The target is a YhaI family protein from Aquibacillus.

Target sequence: MGKSAKYEDLQFKVDLLLHICDMKKYPFSKMVIVKELTEKEYKEVMVLIEDLDRSFKEQKEEGLLNFESLLIQFVGLLPEKLHVEKTLQALKEEGYAPSLMKILMEHHQQFTKNS

Starting binder sequence: SNGLTPEEVEAEQKELVRQMKARLARAQELGAEYRALAASGRDVDAEMDAVLDQIESLYLEAVALMLEYDRVGN

The predicted pose of the binder on its target:
């Protein structure tokens, strides 16, 4: 059982690295490799992004202009292994919900400056 | 700077990618061997451990090559 979990994580990372080795535009996938995320953690991040992007679009359609609550959720649910600002930048560059990532980066910058 | 021209950087990075792919392809072949052992219905735990260690070693070599790829390109 422990061996099975190790195999599954290793197989995931082998396949991921093979997929990205020909292309320079995968900074988040490289981060997954370097920071040693499990496949479960990777999928949890993908679900988090999808959920937040849905909320972002709904709130924007309702006329909201402040999205700090989404940043708080992102920070609170992001795996501890991942640095918040570096991850936002990597996700944006890899093309995951780029409008959301831009807004979260702006709110994060305002949060750190207003101290 | 590392002293390489852009053409030399590109050639080195292409070679590093080739080496990464070779290790990862071998790791995938060993993955098939691991699955075959797991499906055998026999107690082959030591063989499975040895195959898994080989997969991990190849993976770690490929990661080191990826890091070298980044160093050469920057």
């Amino acid at each position: 059982m422990g061996k099975s979990a190790k195999y599954e994580d290793l197989q995931f990372k082998v396949d991921l690295l093979l997929h990205i080795c020909d292309m320079k535009k995968y900074p988040f996938s490289k981060m997954v490799i370097v920071k040693e995320l499990t496949e479960k953690e990777y999928k949890e991040v993908m679900v988090l992004i999808e959920d937040l992007d849905r909320s972002f679009k709904e709130q924007k359609e309702e006329g909201l202009l402040n999205f700090e609550s989404l940043l708080i959720q992102f920070v609170g649910l992001l795996p501890e292994k991942l640095h918040v600002e570096k991850t936002l930048q990597a996700l944006k560059e890899e093309g995951y919900a780029p409008s959301l990532m831009k807004i979260l980066m702006e709110h994060h910058q305002q949060f750190t400056k207003n101290s | 700077s590392n002293g390489l021209t852009p053409e030399e950087v590109e050639a080195e990075q292409k070679e590093l990618v080739r080496q990464m792919k070779a290790r990862l392809a071998r790791a995938q072949e060993l993955g098939a061997e691991y699955r075959a052992l797991a499906a055998s219905g026999r107690d082959v735990d030591a063989e499975m451990d040895a195959v898994l260690d080989q997969i991990e070693s190849l993976y770690l070599e490929a990661v080191a090559l990826m890091l070298e790829y980044d160093r050469v390109g920057n």

Every structure and outcome here is a model's prediction, and none comes from an experiment.

## Design 1: positions 27 and 28

What lysine in place of Ala27 and arginine in place of Gln28 do to the binder, basically, is reduce predicted binding. In the starting design, these first-helix positions touch target Val14 and hydrogen-bond to target Asp15, respectively. The variant has no reliable pose, so its contacts offer no explanation. The starting design remains the current lead.

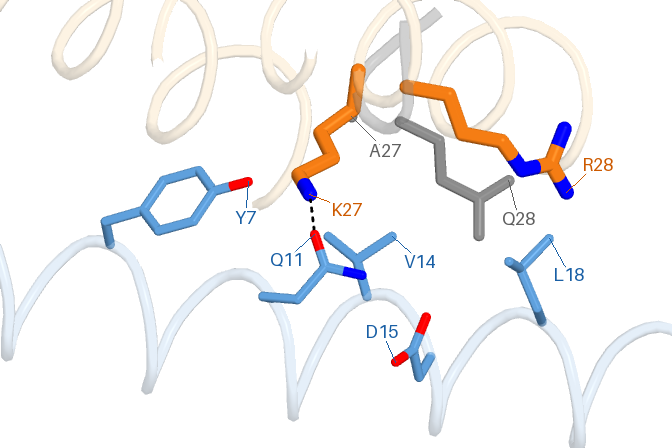
Lys27 and Arg28 near target Val14 and Asp15, with old side chains gray, new ones orange and target residues blue. These views use one predicted model apiece and draw its polar contacts as dashes; the text counts only contacts that most of the models share.

## Design 2: positions 34 and 63

Here the binder has aspartate in place of both Tyr34 and Val63. Predicted binding is greatly diminished. Tyr34 rests against target Lys3 and Tyr7, and Val63, on the second helix, against target Ile33. Short, charged side chains probably substitute poorly for this packing, though the new complex is too uncertain to inspect.

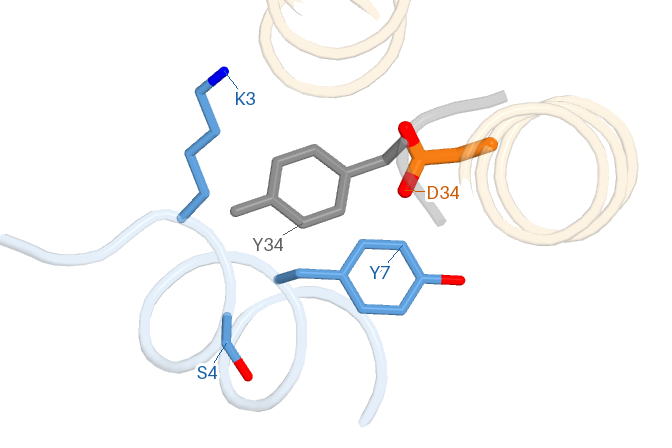
Aspartate in place of Tyr34, near target Lys3, Ser4 and Tyr7.

## Design 3: positions 24 and 67

Honestly, the binder with lysine in place of Leu24 and phenylalanine in place of Leu67 looks like a big step backward in the predictions. Leu24 fills a hydrophobic patch of target Val14, Leu17 and Leu18, while Leu67 only grazes target Val34. No dependable pose emerges. A charge on that patch may be costly, but either replacement could contribute.

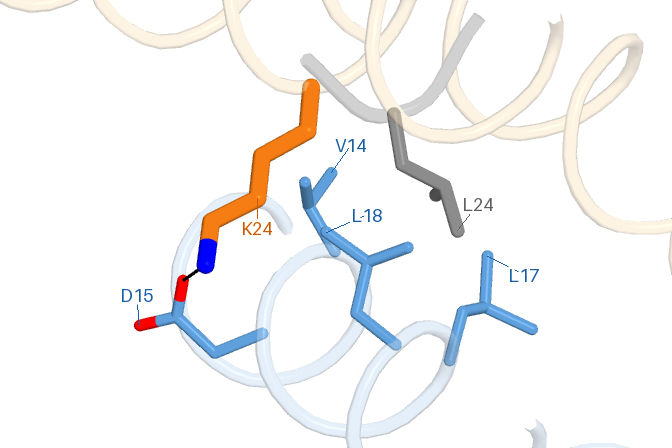
Lysine in place of Leu24, near target Val14, Leu17 and Leu18.

## Design 4: positions 28 and 67

If the binder takes on lysine in place of Gln28 and methionine in place of Leu67, its predicted engagement with the target is roughly preserved. Lys28 turns the hydrogen bond with target Asp15 into a salt bridge and lies along target Val14 and Leu18. Met67 makes no lasting contact, and binder Lys21 leaves target Leu18. The gains and losses may cancel, and neither replacement is kept.

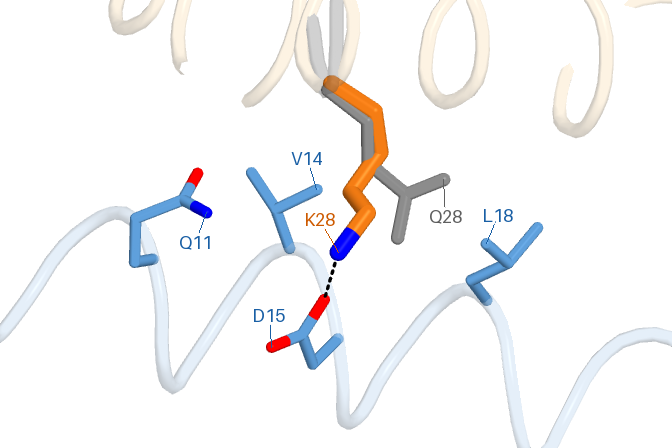
Lysine in place of Gln28, near target Val14, Asp15 and Leu18.

## Design 5: positions 24 and 63

Aspartate in place of Leu24 and leucine in place of Val63 reduce the binder's predicted affinity. Asp24 still meets target Val14 and Leu18 but loses Leu17. Leu63 only brushes target Leu17 and Ile33, whereas valine sits firmly on Ile33. Poorer hydrophobic packing at both sites is a plausible cause.

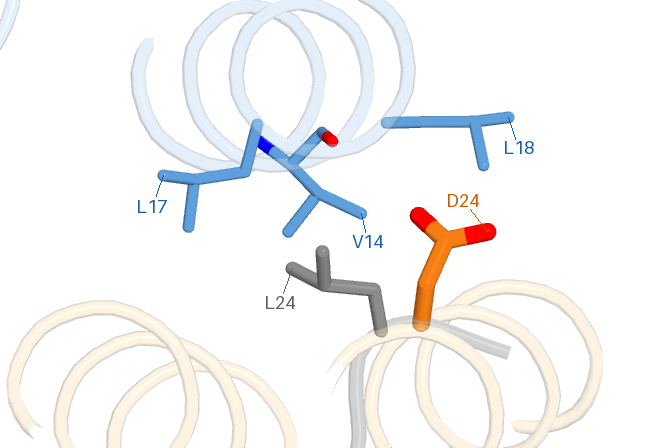
Aspartate in place of Leu24, near target Val14, Leu17 and Leu18.

## Design 6: positions 59 and 69

This design examines leucine in place of binder Tyr59 and aspartate in place of binder Tyr69. Predicted binding is greatly enhanced, and the design becomes the current lead.

Tyr59 spans target Leu10, Lys13, Val14, Leu17 and Ile33, while Leu59 keeps only Lys13 and Val14. Tyr69 hardly reaches target Lys24, whereas Asp69 hydrogen-bonds to Tyr26 in a target loop. Binder Asp53 also gains a salt bridge to target Lys6, although binder Gln28 loses its bond to target Asp15. The smaller residue at 59 may let the helix seat better, but the credit belongs to the pair.

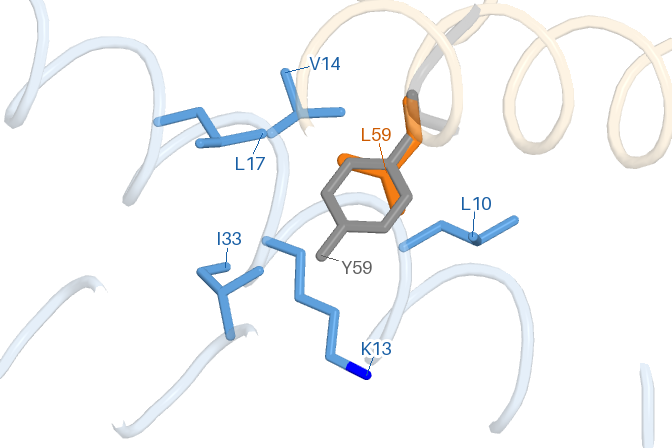
Leucine in place of Tyr59, near target Leu10, Lys13, Val14, Leu17 and Ile33.

## Design 7: positions 24 and 34

With tyrosine in place of Leu24 and asparagine in place of Tyr34, the binder looks like a major setback in the predictions. In the current lead, Leu24 covers target Val14, Leu17 and Leu18, and Tyr34 packs against target Tyr7 and hydrogen-bonds to the backbone of target Lys3. The variant's placement is uncertain, so crowding at 24 and lost ring packing at 34 remain guesses.

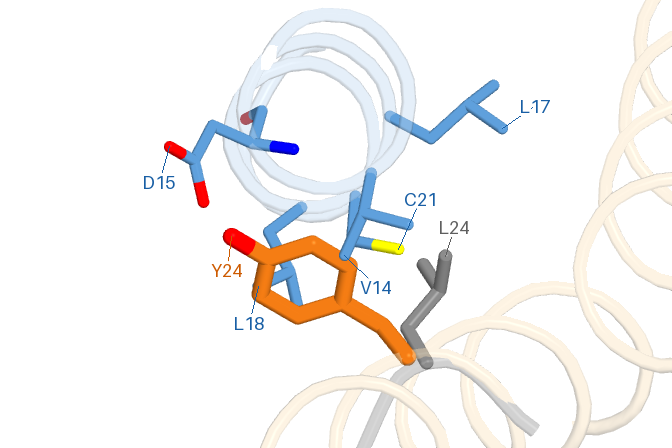
Tyrosine in place of Leu24, laid onto the earlier design's pose near target Val14, Leu17 and Leu18.

## Design 8: positions 31 and 66

If the binder takes on phenylalanine in place of Gly31 and leucine in place of Met66, its engagement will likely be severely impaired. Glycine scarcely meets target Tyr7, while Phe31 reaches target Tyr7, Leu10, Gln11 and Val14. However, Met66 contacts target Leu17, Ile20, Tyr26, Lys30 and Ile33, and Leu66 retains only the last two. Binder residues 66, 69 and 70 all lose their hydrogen bonds to target Tyr26, which may outweigh the added packing.

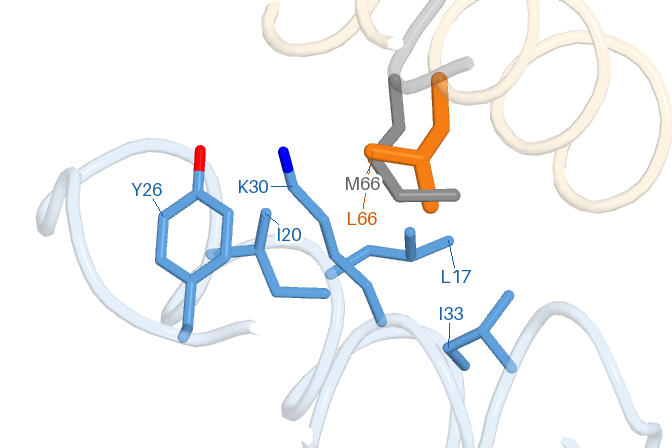
Leucine in place of Met66, near target Leu17, Ile20, Tyr26, Lys30 and Ile33.

## Design 9: positions 66 and 67

What isoleucine in place of Met66 and methionine in place of Leu67 do is sharply reduce the binder's predicted affinity. Ile66 holds only target Leu17 and Lys30, and Met67 gives up leucine's faint contacts. Since Met67 appears in design 4 without a net penalty, suspicion falls on position 66, where a branched side chain may lack methionine's reach.

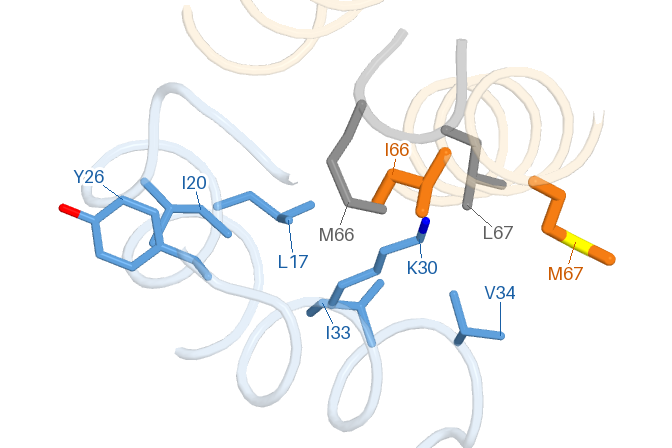
Isoleucine in place of Met66 and methionine in place of Leu67, near target Leu17, Tyr26, Lys30 and Val34.

## Design 10: positions 28 and 66

Here the binder carries phenylalanine in place of Gln28 and leucine in place of Met66. Modelled binding is much diminished. Phe28 loses glutamine's packing against target Leu18 and only skims the nearby surface. Leu66 now touches target Ile20 and Tyr26 but misses Leu17, Lys30 and Ile33. Leucine again appears to cover just part of methionine's site.

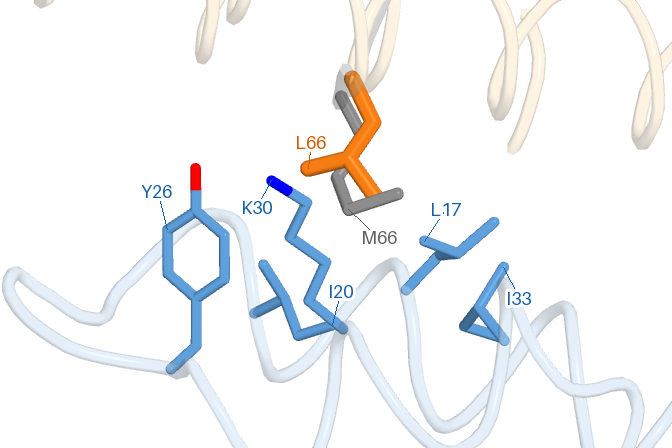
Leucine in place of Met66, near target Leu17, Ile20, Tyr26, Lys30 and Ile33.

## Design 11: positions 21 and 69

Honestly, the binder with arginine in place of Lys21 and asparagine in place of Asp69 looks like a predicted improvement, and it becomes the current lead.

Lys21 simply leans on target Cys21. Arg21 keeps that contact, hydrogen-bonds to the same residue's backbone and forms a salt bridge with target Asp22, as suits a guanidinium group with several donors. Asn69 preserves the bond to target Tyr26, and binder Leu59 picks up target Leu17. The new bonds point to arginine, though it is not tested alone.

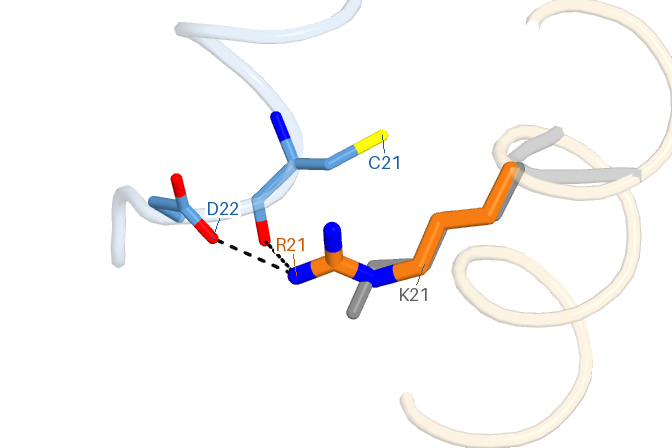
Arginine in place of Lys21, near target Cys21 and Asp22.

## Design 12: positions 28 and 31

With leucine in place of Gln28 and threonine in place of Gly31, the binder's engagement is expected to be badly impaired. Leu28 adds target Val14 to the Leu18 contact, and Thr31 settles against target Tyr7. Yet binder Tyr34 loses its hydrogen bond to the target Lys3 backbone, and binder Arg35 stops packing on target Tyr7. The added bulk may displace these neighbors.

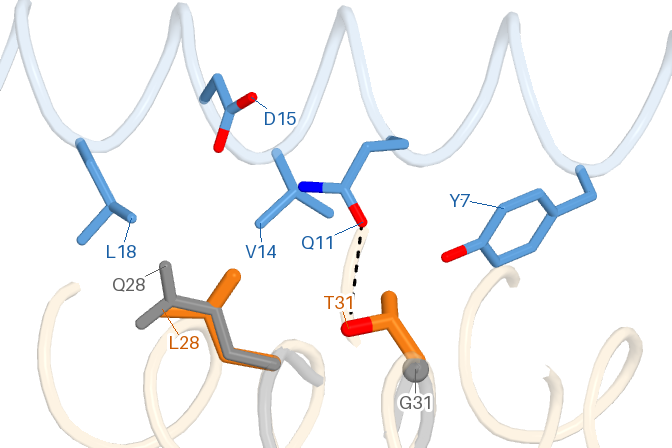
Leucine in place of Gln28 and threonine in place of Gly31, near target Tyr7, Val14 and Leu18.

## Design 13: positions 21 and 45

Tryptophan in place of binder Arg21 and proline in place of binder Asp45 cut predicted binding steeply. Neither can reproduce the original salt bridges, to target Asp22 and Lys3 respectively, and proline may also disturb the second helix. Without a trustworthy pose, these explanations stay tentative.

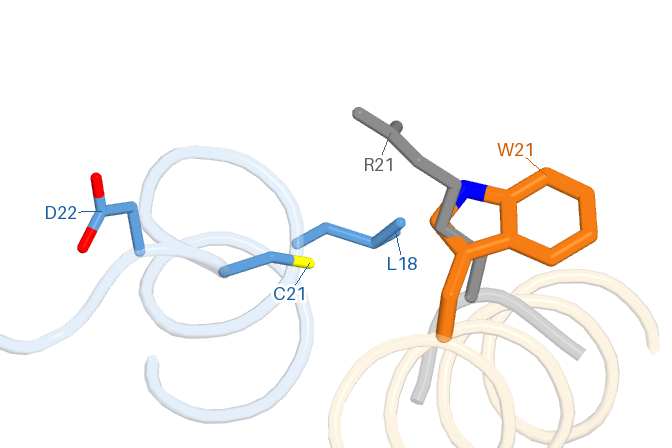
Tryptophan in place of Arg21, near target Leu18, Cys21 and Asp22.

## Design 14: positions 20 and 67

Here leucine in place of binder Met20 and glutamate in place of binder Leu67 are examined. Predicted binding is strongly diminished. Leu20 touches target Cys21 just as methionine does, while Glu67 loses leucine's packing against target Lys30. Binder Arg21 also loses its bond to the target Cys21 backbone, and binder Leu59 leaves target Leu17. These scattered changes do not single out either replacement.

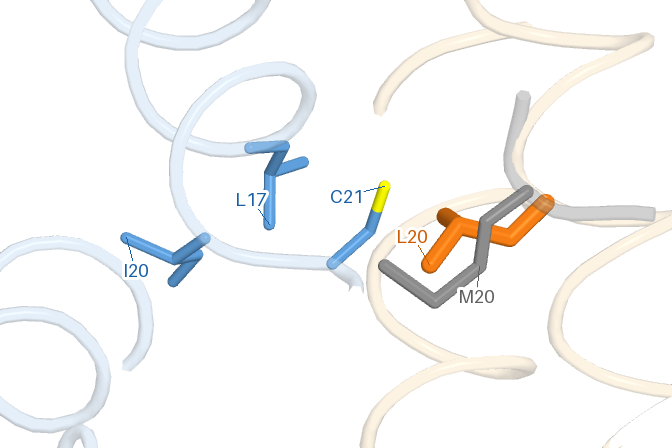
Leucine in place of Met20, near target Leu17, Ile20 and Cys21.

## Design 15: positions 59 and 63

The binder with tyrosine in place of Leu59 and leucine in place of Val63 looks, in the predictions, like a long step backward. The restored tyrosine touches target Lys13 and Leu17 but drops Val14, while Leu63 stays on target Ile33. Binder Arg21 and Asp70 lose hydrogen bonds to target Cys21 and Tyr26. Together with design 6, this suggests that bulk here hinders seating elsewhere.

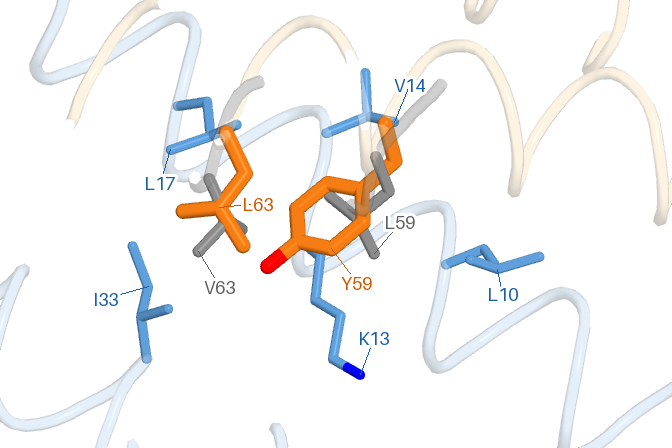
Tyrosine in place of Leu59 and leucine in place of Val63, near target Lys13, Val14, Leu17 and Ile33.

## Design 16: positions 45 and 67

If the binder takes on tryptophan in place of Asp45 and glutamate in place of Leu67, its engagement will likely be greatly impaired. Trp45 gives up the salt bridge to target Lys3 for a glancing contact, and Glu67 again fails to pack against target Lys30. Both losses plausibly matter.

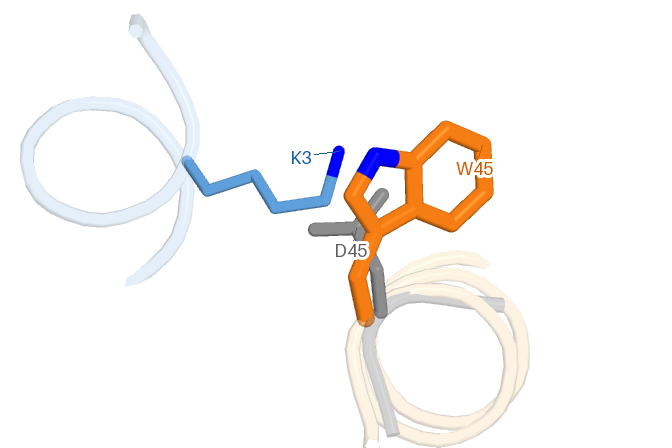
Tryptophan in place of Asp45, near target Lys3.

## Design 17: positions 34 and 59

What histidine in place of binder Tyr34 and isoleucine in place of binder Leu59 do, basically, is leave predicted binding about where it is. His34 keeps a ring against target Tyr7 but lacks the bond to the target Lys3 backbone. Ile59 holds target Lys13 and Val14 and trades Leu17 for Leu10. Similar shapes seem tolerated, and the current lead stays.

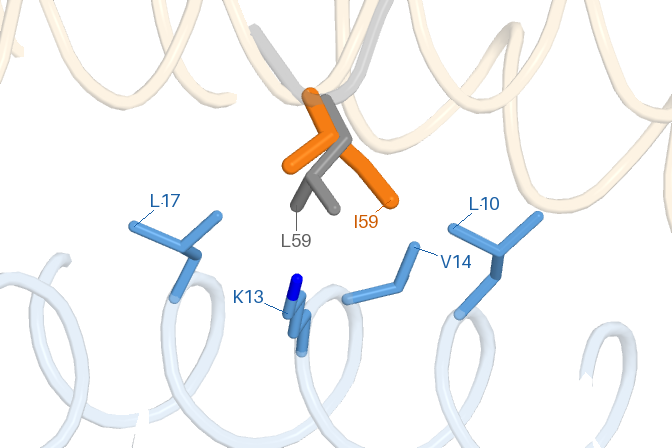
Isoleucine in place of Leu59, near target Leu10, Lys13, Val14 and Leu17.

## Design 18: positions 63 and 66

Here the binder has leucine in place of Val63 and tyrosine in place of Met66. Computed binding is greatly diminished. Leu63 loosens the contact with target Ile33. Tyr66 keeps target Leu17, Ile20 and Lys30 and adds Met23, but loses Tyr26 and Ile33. A rigid ring probably follows this surface less well than flexible methionine.

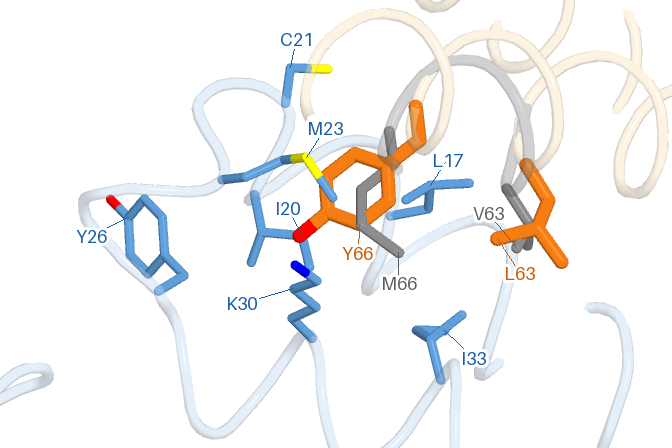
Tyrosine in place of Met66 and leucine in place of Val63, near target Leu17, Met23, Tyr26 and Ile33.

## Design 19: positions 49 and 70

Honestly, the binder with glutamate in place of Asp49 and serine in place of Asp70 looks like a large predicted setback. Glu49 touches target Lys3 but loses the salt bridge despite keeping its charge. Ser70 loses the salt bridge to target Lys30 and the contacts with target Tyr26. Both charge and side-chain length appear to matter.

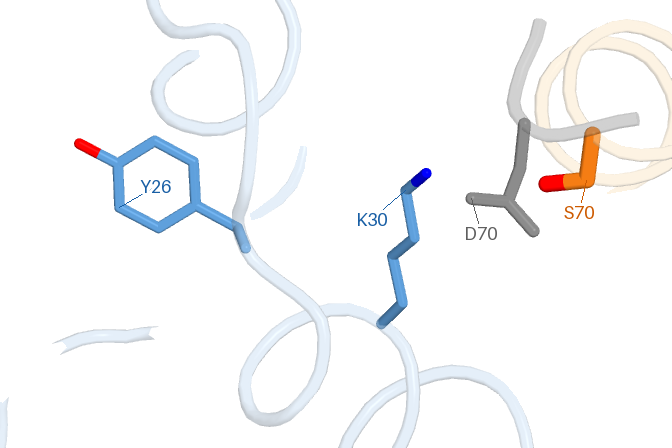
Serine in place of Asp70, near target Tyr26 and Lys30.

## The final design

Design 11 is the best overall, carrying leucine in place of Tyr59, arginine in place of Lys21 and asparagine in place of Tyr69. It is predicted to bind far better than the starting design, with a confidently modelled interface.

Final binder sequence: SNGLTPEEVEAEQKELVRQMRARLARAQELGAEYRALAASGRDVDAEMDAVLDQIESLLLEAVALMLENDRVGN

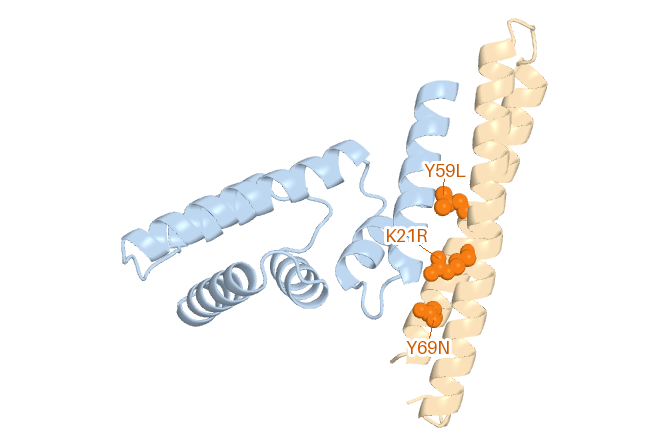
The whole final complex, with the target pale blue, the binder pale orange and side chains that differ from the start as orange spheres.

## What the target wants

Every design changes two positions, so single-residue preferences are inferences. The predictions favor a hydrophobic center of moderate bulk: binder Leu24 on target Val14, Leu17 and Leu18, leucine or perhaps isoleucine at binder 59, and binder Val63 on target Ile33. Binder Met66 appears especially hard to replace, since no substitute spans its whole site around target Leu17, Ile20, Tyr26, Lys30 and Ile33.

Around that center, they favor well-placed polar partners. Binder Arg21 meets target Cys21 and Asp22, and asparagine or aspartate at binder 69 bonds to target Tyr26. Binder Asp45 and Asp49 pair with target Lys3, binder Asp53 and Glu56 with target Lys6, and binder Asp70 with target Lys30. A ring at binder 34 suits target Tyr7.

On the binder, the predictions argue against charge at 24, extra bulk at 31 or 63, tyrosine at 59, glutamate at 67 and breaking the salt bridges to the target's lysines. Added local packing is a poor guide when it costs hydrogen bonds elsewhere.